# Interface mutations in a minibinder against a class IV adenylate cyclase

The starting design is a 74-residue minibinder that rests its first and third helices against the strands and loops of a class IV adenylate cyclase from Bacillota. All structures and outcomes described here are computational predictions, not experimental results.

Target sequence: MEKELEIKILNIDFKELESLLIAKGAEKIAHEDQQNIIVSSDKLHFENKGDYLRIRIVKDLLSNNLYKYLTLKRLKDNSEFRESEEYTIRFDDLENLKVILKNLGYGNFESNFKERYSYKYKNLRVDFDYWDKSSFPFDYVEVEALTRSDLDLFLKEFKISKENTTSKSIKELKEEYFKGI

Starting design: MNLKDLTPNELVKRFMEAMDVGNPDEEDKVIIEKKAKEFFAEAKTRPDADEIMRRMAVIFRILHPDNDVEKFLQ

Co-folded model of the target and the binder:
Amino acid sequence: MEKELEIKILNIDFKELESLLIAKGAEKIAHEDQQNIIVSSDKLHFENKGDYLRIRIVKDLLSNNLYKYLTLKRLKDNSEFRESEEYTIRFDDLENLKVILKNLGYGNFESNFKERYSYKYKNLRVDFDYWDKSSFPFDYVEVEALTRSDLDLFLKEFKISKENTTSKSIKELKEEYFKGI
Amino acid sequence: MNLKDLTPNELVKRFMEAMDVGNPDEEDKVIIEKKAKEFFAEAKTRPDADEIMRRMAVIFRILHPDNDVEKFLQ
Repeated sequence: MEKELEIKILNIDFKELESLLIAKGAEKIAHEDQQNIIVSSDKLHFENKGDYLRIRIVKDLLSNNLYKYLTLKRLKDNSEFRESEEYTIRFDDLENLKVILKNLGYGNFESNFKERYSYKYKNLRVDFDYWDKSSFPFDYVEVEALTRSDLDLFLKEFKISKENTTSKSIKELKEEYFKGI
Repeated sequence: MNLKDLTPNELVKRFMEAMDVGNPDEEDKVIIEKKAKEFFAEAKTRPDADEIMRRMAVIFRILHPDNDVEKFLQ
């Protein structure tokens, strides 16, 4: 089980933020192509509305390795900063995993592709997420930390307005976008 | 549907659907190669060719990691 606090940043110049991070000594720690598959059921529901089951396939462009993860994410606090618990395993056989999940009642698989550029800055992880526009129309930066203080200091240091931040999940943001269509 | 009638986003989405074949057998691999060639050839004709091909390469590298996408980018 892992605990994390996170916030998404939207509607700012991401290339400018990336340049500032590099100038301030942030370490580039990953460049990934990702397939993110949200697993759901028409009949079964998770305990909380913010909970989700996800298969993530990661092509690490630095090492050329492929990794597959199954994650259950449970929402704990959705106020100013999103707090969640994550339970993650690695696996190898995607097709058998899909069969197992389907036979347990989780037969809906929604696949979305993104590129992720990751930086370590002090004790923060900063992920730049560029979703393929065939999936949905927006990009964002995620900032992850163990403490709210670190997130607040990050926003202050980089002069990021709280109006440009959200604690909503990508699932929640996607639902809001398609409701408006 | 003729590929040239699709918007860039529709083309990428149709590419994703065409490439999403679980545990491909040898006949599937032939079809995958043929379709990949067709999609990349169409993408090369577009004003945004480099971006469309980059997006399709992301998808291809994940769905067919043992197949070298670079041969289609040429």

On binder helix 3, I59, I62 and L63 gather around target F113, joined by M16 from helix 1. Binder R54, R55 and R61 form salt bridges with target E115, D132 and D33, respectively, while binder V58 lies against D33 and E115. Elsewhere, binder N9 meets target K133 and S134, and the binder's loop residues N23 and P65 meet target E95 and L66.

Each variant mutates the working design, meaning the best binder so far, which stays unchanged unless the variant improves on it.

## 1. V12R + V58N

For V12R + V58N, predicted binding is much lower. Binder V12 only grazes the target, whereas R12 forms a salt bridge with target D132. Binder R55 loses that same partner and sits near the like-charged target K133, suggesting that the arginines compete. Binder N58 keeps the valine's contact with target D33 but loses E115.

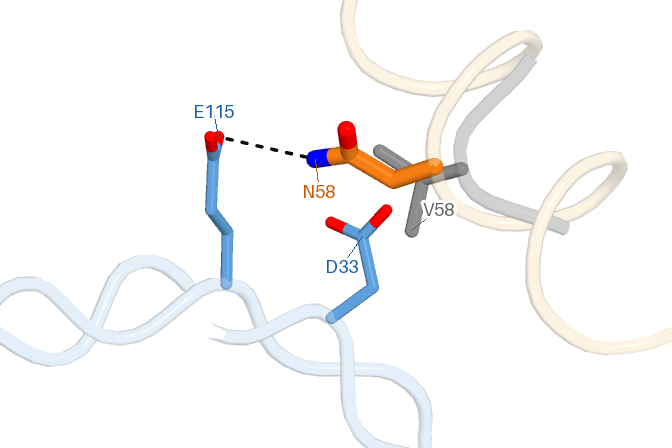
V58N beside target D33 and E115, with the old side chain gray, the new one orange and target residues blue. These views use one predicted model apiece and draw its polar contacts as dashes; some don't hold up in repeat predictions, and the text doesn't count them.

## 2. K13R + V58K

Relative to the working design, K13R + V58K yields a better predicted binder. Where valine offers no charge, binder K58 forms salt bridges with both target D33 and E115. On helix 1, R13 trades the lysine's faint contact with target S134 for a hydrogen bond to the target S111 backbone. Binder V12 and M16 gain contacts with target S134 and S111, respectively.

These gains appear to outweigh the loss of the binder's R54 and R61 salt bridges and of I62's contact with target Q35, although neither mutation can be credited alone. Both are carried forward.

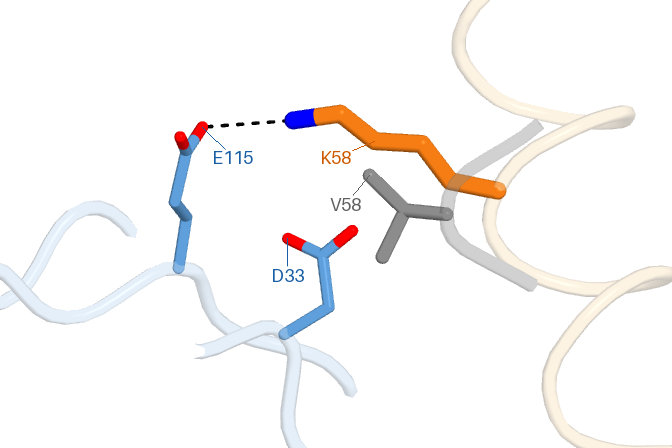
V58K beside target D33 and E115.

## 3. V12A + K58T

Calculations indicate that V12A + K58T strongly disfavors complex formation. No reliable binding arrangement emerges, so any explanation rests on the earlier contacts. Threonine cannot form lysine's salt bridges with target D33 and E115, and alanine offers target S134 less surface than valine does.

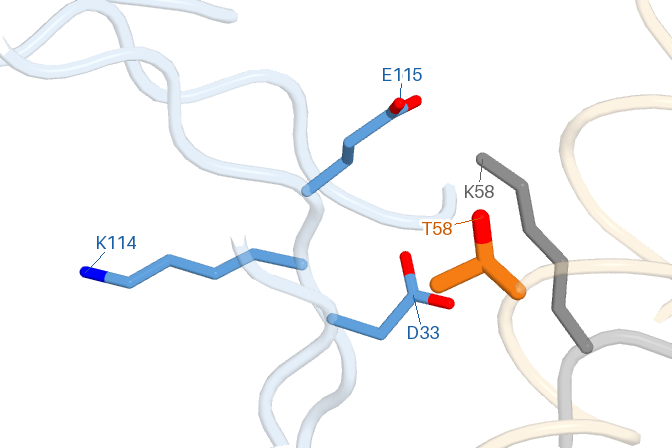
K58T with target D33, K114 and E115.

## 4. R13Y + I62V

Carrying R13Y + I62V, the modelled complex appears far less stable than that of the working design. Binder Y13 loses the hydrogen bond to target S111 and only brushes S134. The shorter V62 retains target D33, I57 and F113 but no longer reaches Q34. Either loss may contribute.

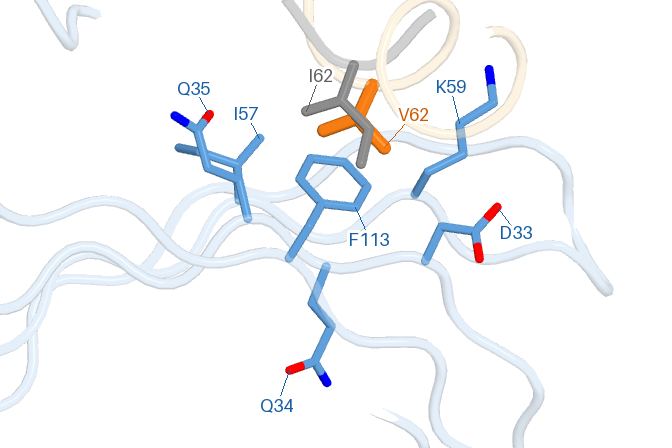
I62V among target D33, Q34, I57 and F113.

## 5. N9D + R55K

The predictions mark N9D + R55K as a large setback for binding. The binder cannot be placed with confidence. Aspartate might seem suited to target K133, which binder N9 touches, and lysine preserves the charge at position 55. However, lysine lacks arginine's broad hydrogen-bonding group and may pair less well with target D132.

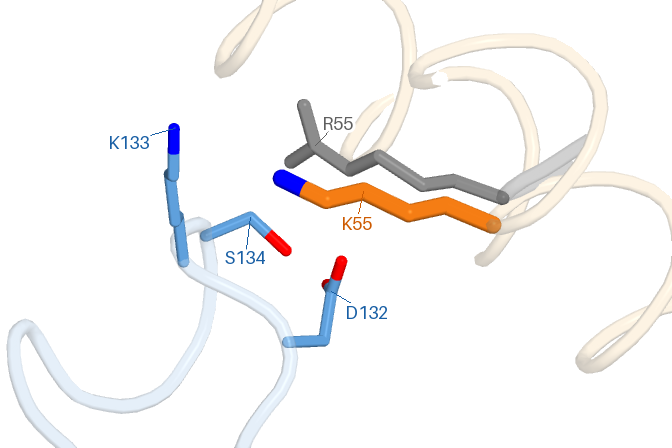
R55K near target D132, K133 and S134.

## 6. M16Q + R55K

For M16Q + R55K, computed binding falls sharply. The mutations alter the side chain lying against target S111 and F113 and the one paired with target D132, but the new contacts are uncertain. A second poor result with R55K casts suspicion on that mutation without isolating it.

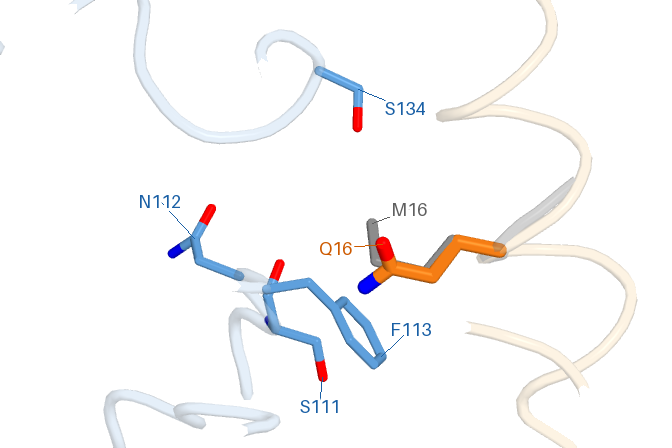
M16Q overlaid on the working design's pose, with target S111, N112, F113 and S134.

## 7. R13K + K58E

Compared with the working design, R13K + K58E is predicted to make a far poorer binder. There is no dependable structure to inspect, but glutamate would probably be repelled by target D33 and E115, the acids that K58 bridges. Restoring lysine at binder position 13 may also forfeit the bond to target S111.

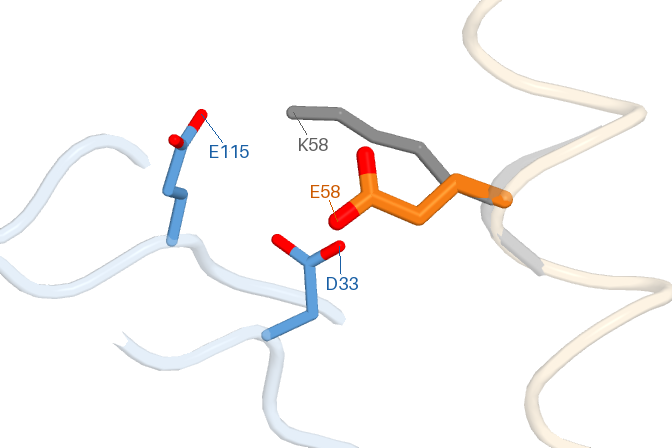
K58E superimposed on the working design's pose, beside target D33 and E115.

## 8. N23V + L63I

Calculations indicate that N23V + L63I disfavors complex formation. Like their predecessors, binder V23 touches target E95 and binder I63 touches target F113. Binder D20 even gains a salt bridge to target K98 and a hydrogen bond to S111. The contacts do not explain the decline.

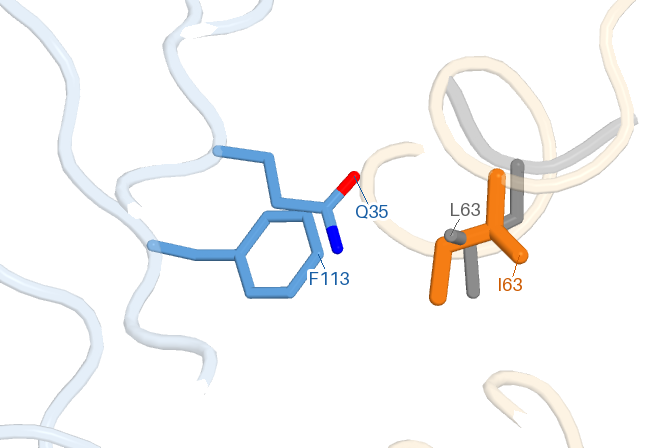
L63I beside target Q35 and F113.

## 9. K58Y + R61L

With K58Y + R61L, the predicted complex is much less stable than the working design's. Its geometry is unresolved. Helix 3 gives up two positive charges, one bridging target D33 and E115 and one only skimming target K59, which plausibly leaves it ill matched to the acidic patch.

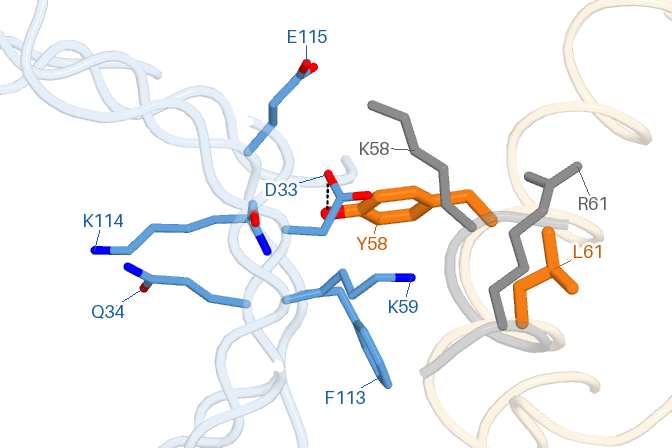
K58Y + R61L with target D33, K59, F113 and E115.

## 10. N9R + K58Q

N9R + K58Q amounts to a heavy loss in predicted binding. No trustworthy placement is found. Arginine would bring positive charge toward target K133, the neighbor of binder N9, while neutral glutamine cannot replace the salt bridges to target D33 and E115.

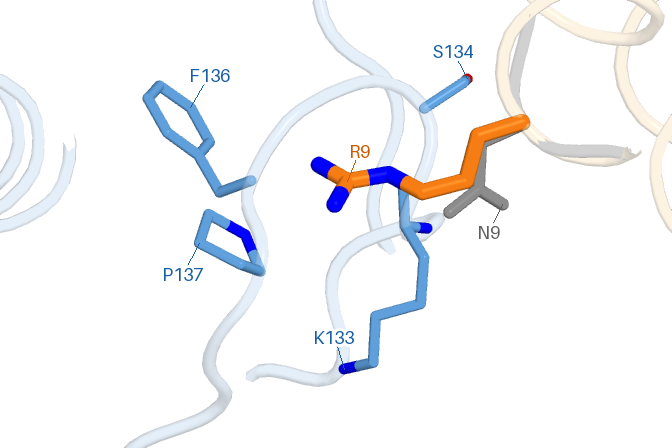
N9R overlaid on the working design's pose, with target K133, S134, F136 and P137.

## 11. K58I + R61Y

For K58I + R61Y, expected binding is lower. Binder I58 still touches target D33, but both salt bridges disappear. Position 61, previously marginal, now hydrogen-bonds to target D33 and rests against target K59. The tyrosine may therefore compensate in part.

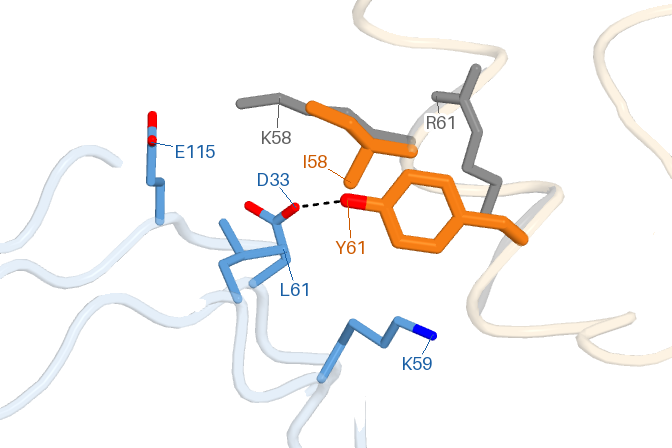
K58I + R61Y with target D33, K59, L61 and E115.

## 12. N9W + D20H

Relative to the working design, N9W + D20H gives a much weaker predicted binder. With no credible arrangement, the cause is unclear. Tryptophan may be too bulky beside target K133, and histidine removes a negative charge lying loosely against target Q35, K98 and S111.

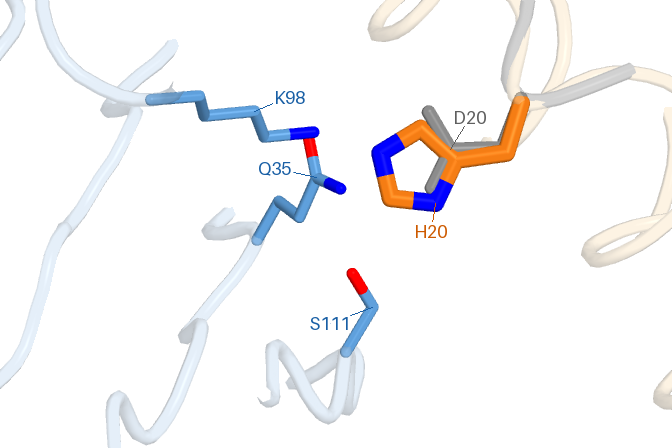
D20H laid onto the working design's pose, near target Q35, K98 and S111.

## 13. R13H + D20N

By calculation, R13H + D20N greatly disfavors the complex. Binder H13 lacks the arginine's bond to target S111 and merely grazes S134, while N20 keeps none of the aspartate's light contacts steadily. Binder M16 also loses target S111, suggesting that this part of the interface loosens.

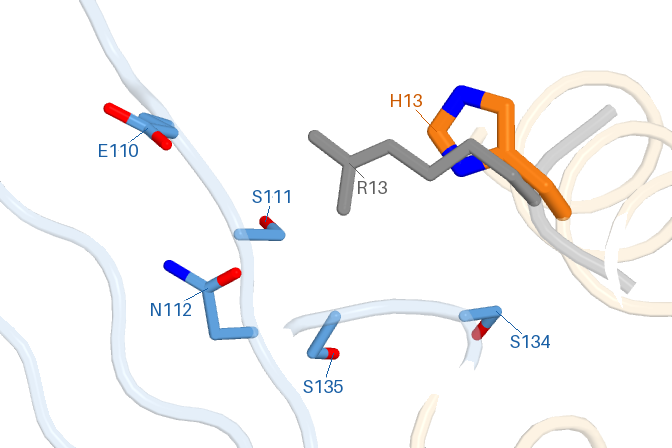
R13H with target S111, N112 and S134.

## 14. M16Q + K58A

Carrying M16Q + K58A, the modelled complex appears less stable than the working design's. Binder Q16 preserves methionine's contact with target F113 and adds a hydrogen bond to the S111 backbone. Binder A58 scarcely reaches target D33, so the lost salt bridges are the likelier cause.

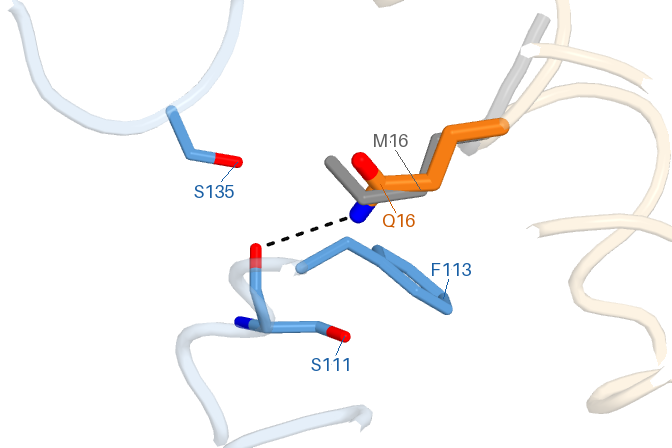
M16Q beside target S111, F113 and S135.

## 15. V12N + G22R

The predictions count V12N + G22R as a major loss for binding. Asparagine replaces the binder valine resting on target S134, and arginine replaces a loop glycine at the fringe of target E95. The loop may need glycine's backbone freedom, but the structure is too uncertain to tell.

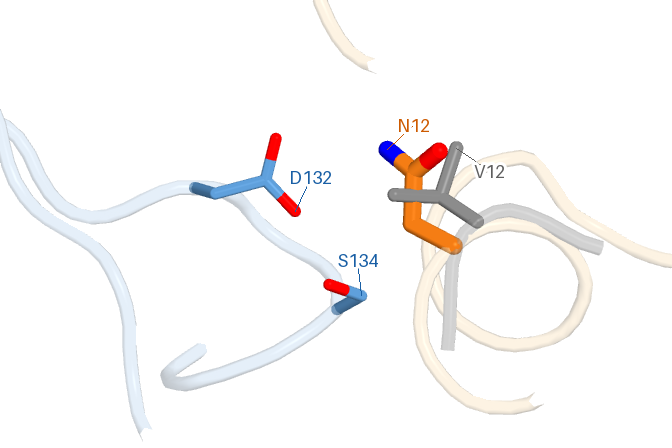
V12N superimposed on the working design's pose, near target D132 and S134.

## 16. V12H + P65F

For V12H + P65F, predicted binding is far lower. The new contacts cannot be assigned reliably. Histidine may fit less well than valine against target S134, while phenylalanine removes proline's constraint on a binder loop lightly touching target L66.

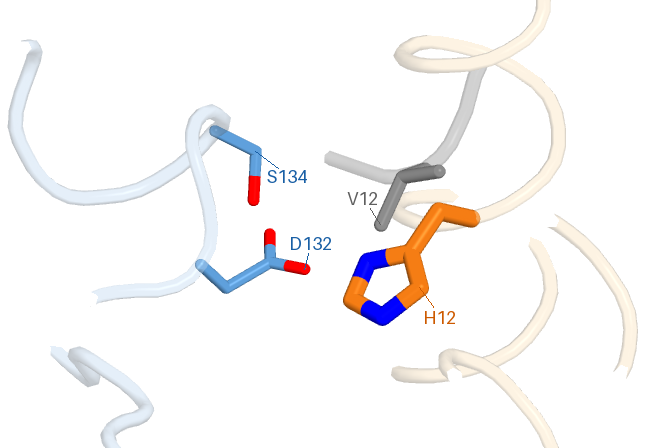
V12H near target D132 and S134.

## 17. M16Q + R46Y

Relative to the working design, M16Q + R46Y makes a better predicted binder. Binder Q16 again keeps target F113 and turns methionine's simple contact with S111 into a backbone hydrogen bond. Binder loop position 46 has no stable target contact as either arginine or tyrosine. The new bond is a plausible explanation, although an indirect effect of Y46 cannot be excluded. Both mutations are retained.

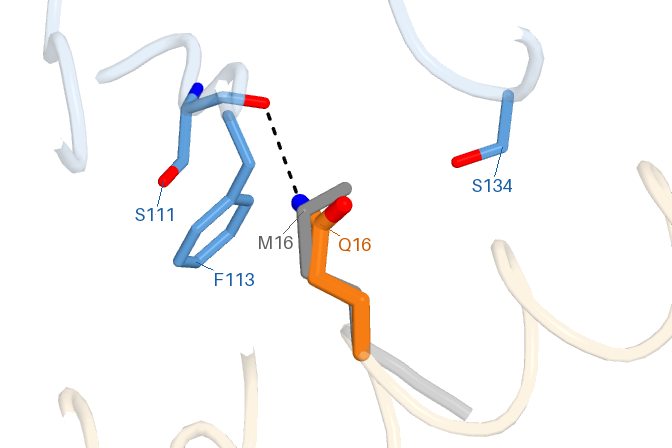
M16Q beside target S111, F113 and S134.

## The final design

The best design overall carries K13R + M16Q + R46Y + V58K and is predicted to bind far better than the start. In its confidently modelled interface, binder R13 also hydrogen-bonds to target N112.

Final sequence: MNLKDLTPNELVRRFQEAMDVGNPDEEDKVIIEKKAKEFFAEAKTYPDADEIMRRMAKIFRILHPDNDVEKFLQ

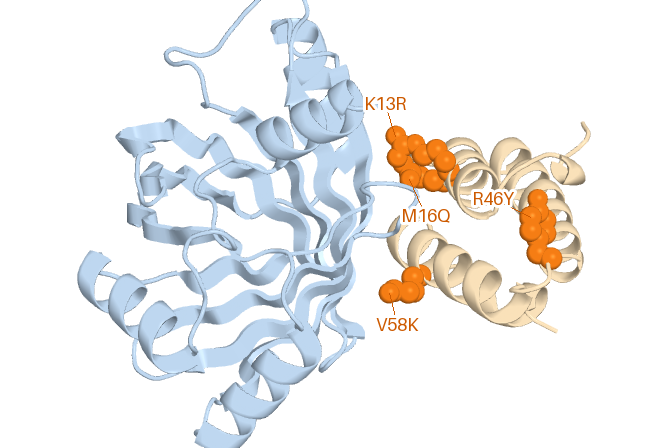
The whole final complex, with the target pale blue, the binder pale orange and side chains that differ from the start as orange spheres.

## What the target wants from a binder

Because the mutations come in pairs, preferences at single positions remain inferences. The predictions favor a nonpolar cluster, binder I59, I62 and L63, around target F113, flanked by positive side chains: lysine at 58 for target D33 and E115, and arginine at 55 for target D132. On helix 1, they favor long hydrogen-bonding side chains, R13 and Q16, that reach the target S111 backbone, with compact N9 and V12 against the target's K133 and S134.

The predictions argue most consistently against replacing binder K58, since every variant that does so fares worse. They also discourage a rival arginine near target D132, rings at binder positions 9, 12 and 13, and the assumption that conservative mutations such as R55K, I62V or L63I are harmless.